# Shaping a minibinder against a DinB family protein

Our target is a DinB family protein from a Chloroflexia bacterium.

Target sequence: MRADDLRLLFDYSYAATGRILDATLRLAPGEFTGPPPLRGAMSLRDLLVHTLDAERGWREFLRTGIEDEEAVLEPAAFPDIAALTRAWREDETRMREWQATLDDEAMDAPEAGRGRPLWVCLTHVVNHSTQHRSEAAMILSHLGQSPGDLDFTFYLRDWTDD

Starting binder: SRFFDDFFDDDDSSFWYFFLYMNFFANALQRAADRGDDELAEFLFNALSELSSASDEEEFSRLARRYGDDLDRFRRR

Here is the predicted structure of the unmutated complex.
């Protein structure tokens, strides 16, 4: 995988996250933190904070080789969607700054843990976020605030017209 | 995820298989929920949760095939 292909995949992931966060901003506060519509699902806040924490945690581990379990993001630190949106935009900035330093050779570099190629680990981050975005979209649709269709093929076709 | 860490075993084919199936079910969930098909959405939510928790490639493949067959039953409804 080329470094530019990875950056395109993250451009999609952040655009899709943006649609989720915009839809979430239209909710009442109790809908953000309240019980989900399905048994076993996380609240929307818990789900989105977990997703952000995974994006942050993977970036820092892949960048530094260090796993810091004490830096885990807690849902209680995000009392409202505006706080979470700001933190996500800051995290996006850090991810983009780091990825701008990566060339095609870096894509095949082994990560510090199990020696997996960098591109595999970063592609997994997008896949993990795609799963949790679909779960968030389910909750949002139940609450009457659907984010619309988030398929990557629609992004390539419809979202990239400047 | 824990599944990614336990499942990935130096086989890039296994990674792409996992990636494509997870994306297929994620997109299906989002579409079912968007059109108000709550029974299908609940089925797909549970399927995603179980697939992401599979302990190895064999379990993942068995679950993916089973949920594919179950999805056909939903289409006949």
């Amino acid at each position: 995988m080329r470094a530019d292909d990875l950056r395109l995949l993250f451009d999609y992931s952040y655009a899709a996250t943006g649609r989720i966060l915009d839809a979430t901003l239209r909710l009442a506060p109790g809908e953000f933190t309240g019980p989900p519509p399905l048994r076993g699902a996380m609240s929307l806040r818990d789900l989105l904070v977990h997703t952000l924490d995974a994006e942050r945690g993977w970036r820092e581990f892949l960048r530094t080789g260090i796993e810091d379990e004490e830096a885990v993001l807690e849902p209680a630190a995000f009392p409202d969607i505006a706080a979470l949106t700001r933190a996500w935009r800051e995290d996006e900035t850090r991810m983009r700054e780091w990825q701008a330093t990566l060339d095609d050779e870096a894509m095949d570099a082994p990560e510090a843990g199990r020696g997996r190629p960098l591109w595999v680990c970063l592609t997994h981050v997008v896949n993990h976020s795609t799963q949790h975005r679909s779960e968030a979209a389910m909750i949002l649709s139940h609450l009457g605030q659907s984010p619309g269709d988030l398929d990557f093929t629609f992004y390539l076709r419809d979202w990239t017209d400047d | 995820s824990r599944f990614f860490d336990d499942f990935f075993d130096d086989d890039d084919s296994s990674f792409w298989y996992f990636f494509l199936y997870m994306n297929f079910f994620a997109n299906a969930l989002q579409r079912a929920a968007d059109r108000g098909d709550d029974e299908l959405a609940e089925f797909l939510f549970n399927a995603l949760s179980e697939l992401s928790s599979a302990s190895d490639e064999e379990e993942f493949s068995r679950l993916a095939r089973r949920y594919g067959d179950d999805l056909d039953r939903f289409r006949r409804r």

Every structure and binding effect here comes from a computer prediction of the interface, not from measurement.

## The helical face

We begin with N23T, in the binder's first helix, and the predicted effect is positive. Asparagine and threonine both hydrogen-bond to the target's Asn127, so that contact doesn't explain the gain. Perhaps the shorter side chain holds the bond with less freedom to lose. This design becomes the parent, the best so far and our basis for comparison.

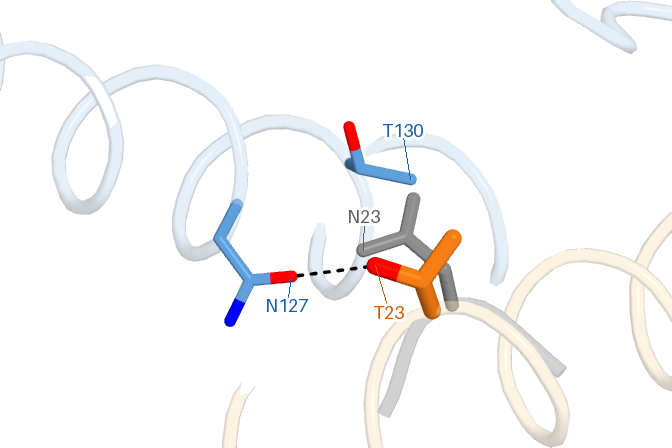
N23T beside the target's Asn127 and Thr130, with the old side chain gray, the new one orange and target residues blue. These views use one predicted model apiece and draw its polar contacts as dashes; the text follows the consensus of the predictions, so the two can differ.

Next come A26V, A41L and L48F, which together are predicted to destabilize the complex severely. No reliable pose emerges. In the parent, the binder's Ala26 sits against the target's Thr130, while positions 41 and 48 only graze the surface. All three side chains grow, so crowding is plausible, though we can't say where.

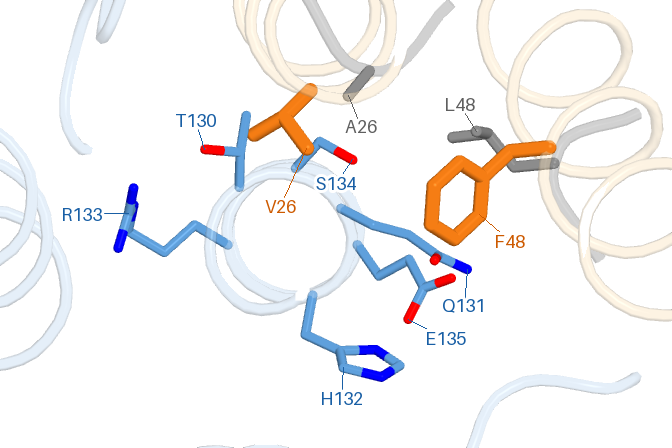
A26V and L48F near the target's Thr130 through Glu135, with the variant overlaid on the parent's pose.

## The N-terminal loop and the first helix

Step three combines F3L, D12P, F18K and Y67F, and is expected to give a stronger binder. Where Phe3 had no lasting contact, the binder's Leu3 nestles against the target's Gly57, Trp58, Phe61 and Glu67, a largely hydrophobic patch that suits leucine. Lys18 gives up phenylalanine's packing on the target's His124, and positions 12 and 67 stay clear of the interface. The better-seated loop is a tempting explanation, but no swap is isolated. All four enter the parent.

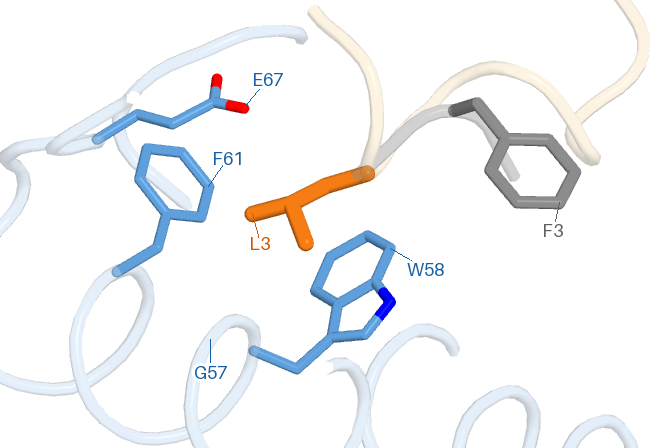
F3L among the target's Gly57, Trp58, Phe61 and Glu67, with the old binder overlaid on the new pose.

With F4Q, M22A, Q30H and S49R, the predicted effect is strongly negative, and the pose becomes uncertain. Consider what is replaced. The binder's Phe4 lay against the target's Trp58 and Phe61, Met22 against its Gln131, and Gln30 hydrogen-bonded to its Asp149 and Leu150 backbone. Disturbing several anchors at once may be too much. We keep the parent.

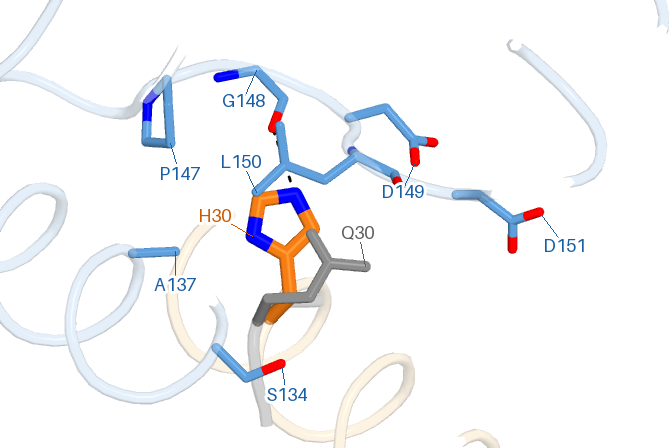
Q30H beside the target's Ser134, Ala137 and Pro147 through Asp151.

Now take W16L, which is predicted to be neutral. Leucine rests on the target's Trp119 just as tryptophan did, suggesting that this contact needs a nonpolar surface more than a ring. The parent keeps Trp16.

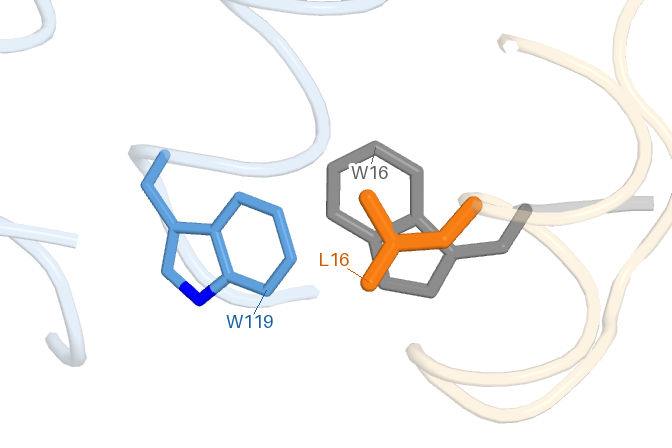
W16L against the target's Trp119.

## Around the target's Asp149

D34P, on its own, is predicted to be highly deleterious. The binder's Asp34 hydrogen-bonded to the target's Ser146, whereas proline merely packs on Gly148. Nearby, the binder's Gln30 and Arg31 lose their hydrogen bond and salt bridge to the target's Asp149. Proline has no backbone NH to donate, so it probably distorts this end of the helix and its polar network. We leave it behind.

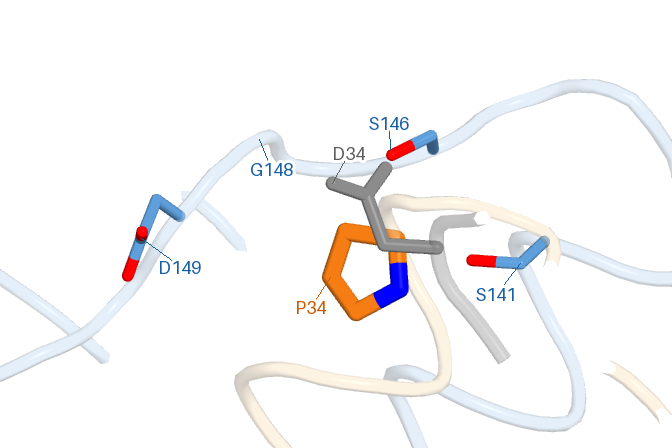
D34P near the target's Ser141, Ser146, Gly148 and Asp149.

The variant with M22L, Q30E, F45V and S49F is expected to be a far weaker binder, and has no dependable pose. Glutamate at 30 would bring negative charge toward the target's Asp149. Valine at 45 could hardly cover what phenylalanine did on the target's Gly40, Ala41, Glu135 and Met138. Either could matter, and the parent stands.

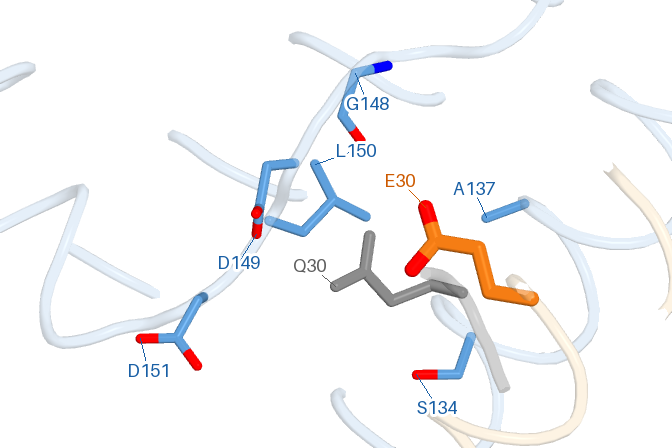
Q30E facing the target's Ser134, Ala137 and Gly148 through Asp151.

## Around the target's Arg116 and Val120

Back in the binder's loop, F7L has no appreciable predicted effect. Phenylalanine packed on the target's Trp58, Arg116, Val120 and His124. Leucine occupies much the same site, touching Arg116, Cys121 and His124, and forms a backbone hydrogen bond to Arg116. It looks like an even trade, and isn't adopted.

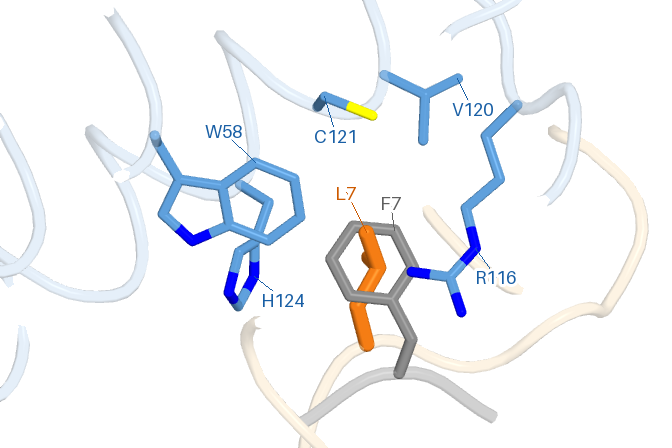
F7L among the target's Trp58, Arg116, Val120, Cys121 and His124.

What about F7H, D9E, M22L and T23H? The predicted effect is sharply negative. The binder's more polar His7 leaves that site, and Glu9 only brushes the target. His23 trades the hydrogen bond to the target's Asn127 for packing on its Tyr12 and Phe152, while Leu22 moves from Gln131 to Asn127. The binder seems to have shifted, and we discard the set.

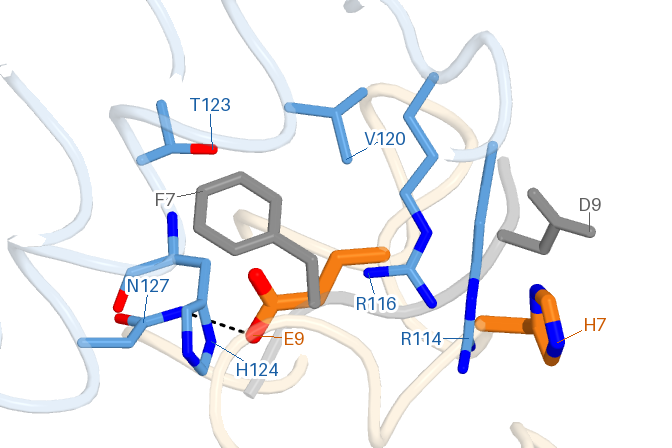
F7H and D9E near the target's Arg114, Arg116, Val120 and His124, with the old binder overlaid on the new pose.

Step ten brings D10L, A26P and D34E, and is predicted to destabilize the complex greatly. The binder's Leu10 cannot keep aspartate's salt bridge to the target's Arg116. Pro26 still touches the target's Thr130, but puts proline in mid-helix. Glu34 reaches the backbone of the target's Asp149 instead of Ser146, bringing like charges together. We have three suspects, and keep none.

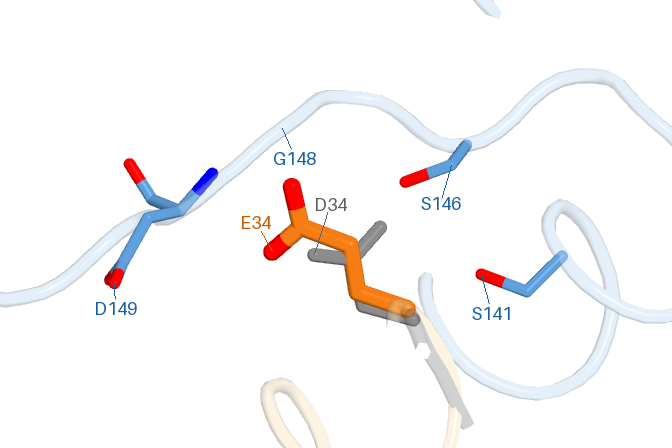
D34E near the target's Ser141, Ser146, Gly148 and Asp149.

Put F7L and W16L together with D69R, and the combination is predicted to be neutral. Both leucines keep to their sites, around the target's Val120 and Trp119 respectively, and the binder's position 69 makes no lasting contact with either charge. The parent is unchanged.

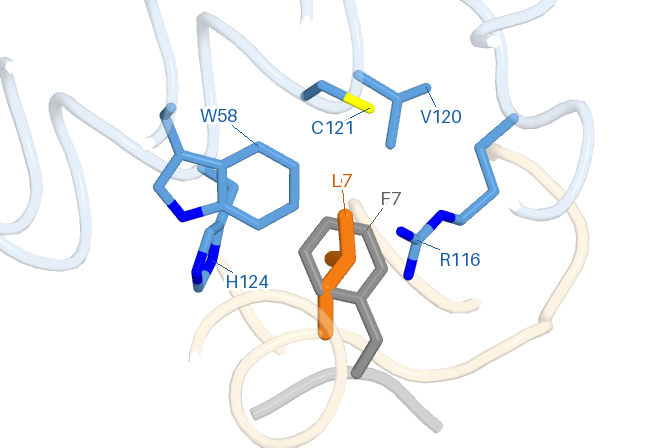
F7L, in the combined variant, beside the target's Trp58, Arg116, Val120, Cys121 and His124.

## The second helix and the rims of the site

For S1K, Q30S and L48M, we expect a much weaker binder. Lys1 loses serine's hydrogen bond to the target's Glu67. Ser30, apparently too short, scarcely reaches the surface and drops the bonds to the target's Asp149 and Leu150. The binder's Arg31 also loses its Asp149 salt bridge. Met48 adds packing on the target's Gln131, but the set is not carried forward.

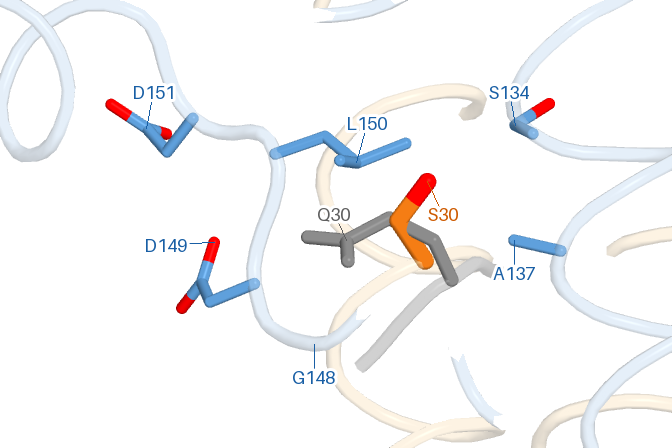
Q30S opposite the target's Ser134, Ala137 and Gly148 through Asp151.

A41V, S49Q and S52E, all in the second helix, leave predicted binding about level. Yet each adds contact with the target: Val41 packs on Met138, Gln49 hydrogen-bonds to Glu135, and Glu52 to Gln131. Meanwhile, the binder's Gln30 loses its bond to Asp149. More contacts need not mean a better design, and we stay with the parent.

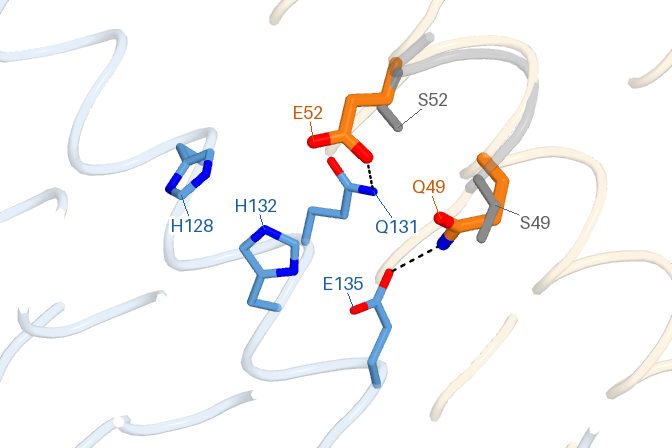
S52E and S49Q near the target's His128, Gln131, His132 and Glu135.

S49Q alone is predicted to be neutral as well. Glutamine again reaches the target's Glu135, which serine did not. That hydrogen bond may simply replace one to water, and the parent retains serine.

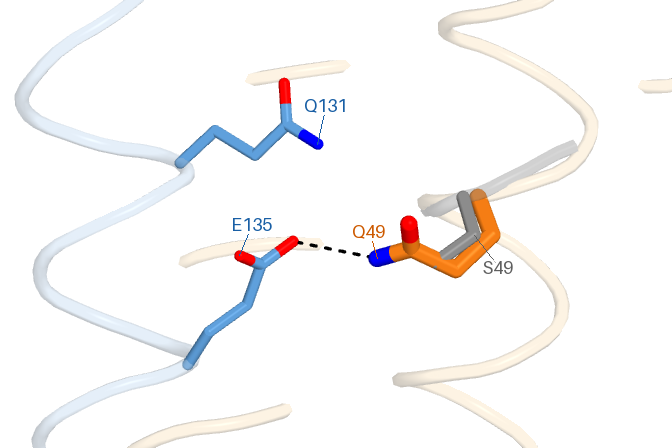
S49Q near the target's Gln131 and Glu135.

Then we have R2D, F7L and Q30I, whose predicted effect is negligible. The binder's Asp2 forfeits arginine's salt bridge to the target's Asp53, and Leu7 fills its familiar site. Notice that Ile30 loses glutamine's hydrogen bonds but packs on the target's Ser134, Ala137 and Leu150. Filling this space may therefore substitute for polar bonding. The parent remains.

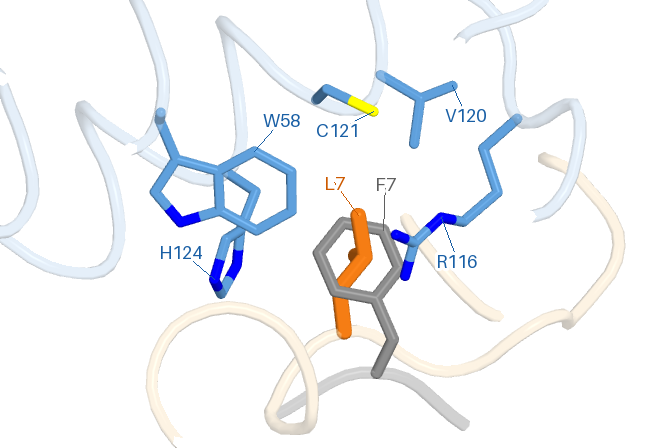
F7L, from the variant with R2D and Q30I, against the target's Trp58, Arg116, Val120, Cys121 and His124.

Step sixteen introduces D6S, L20Y and A41V, and is predicted to be beneficial. Val41 packs on the target's Met138, which alanine only grazed. Position 6 still just skims the target's His124, and position 20 stays out of contact. The binder's Trp16 gains packing on the target's Met1 and Thr123, while Thr23 and Gln30 lose their hydrogen bonds to Asn127 and Asp149. Since A41V also appeared in a neutral set, the contacts don't settle which swap helps. We keep all three.

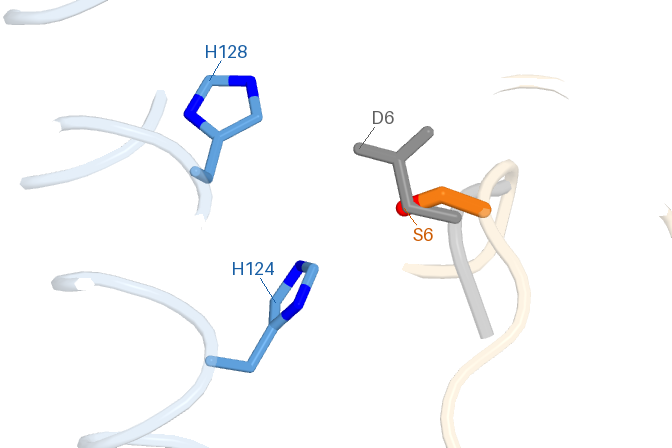
D6S near the target's His124 and His128.

## The whole interface

That design is the best overall, carrying F3L, D6S, D12P, F18K, L20Y, N23T, A41V and Y67F. Its modelled interface is confident, and it is expected to be a much stronger binder than the start.

Final binder: SRLFDSFFDDDPSSFWYKFYYMTFFANALQRAADRGDDELVEFLFNALSELSSASDEEEFSRLARRFGDDLDRFRRR

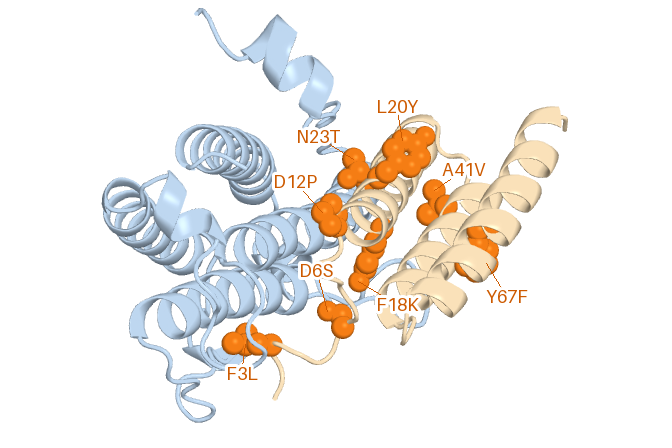
The final complex, with the target pale blue, the binder pale orange and side chains that differ from the start as orange spheres.

So what does this target want? The predictions favor hydrophobic coverage in several places. The binder's Leu3, Phe4 and Phe8 gather around the target's Trp58, and Phe15, Trp16 and Phe19 line the target's helix from Trp119 to Asn127. The binder's Leu29, Ala33, Val41 and Phe45 surround the target's Met138. Leucine serves about as well as an aromatic ring at binder positions 7 and 16.

At the acidic rim, they favor Asn27 and Arg31 facing the target's Asp151, with Arg31 also reaching Asp149, and Asp34 bonding to the target's Ser146. Position 30 seems to need a space-filling side chain, glutamine or isoleucine. Threonine is preferred to asparagine at 23, although its hydrogen bond doesn't persist.

The clearest thing to avoid is proline at 34. On evidence from combined swaps only, the predictions also argue against replacing Ala26 or Met22, shrinking Phe45, making positions 4 or 7 polar, or placing serine, histidine or glutamate at 30.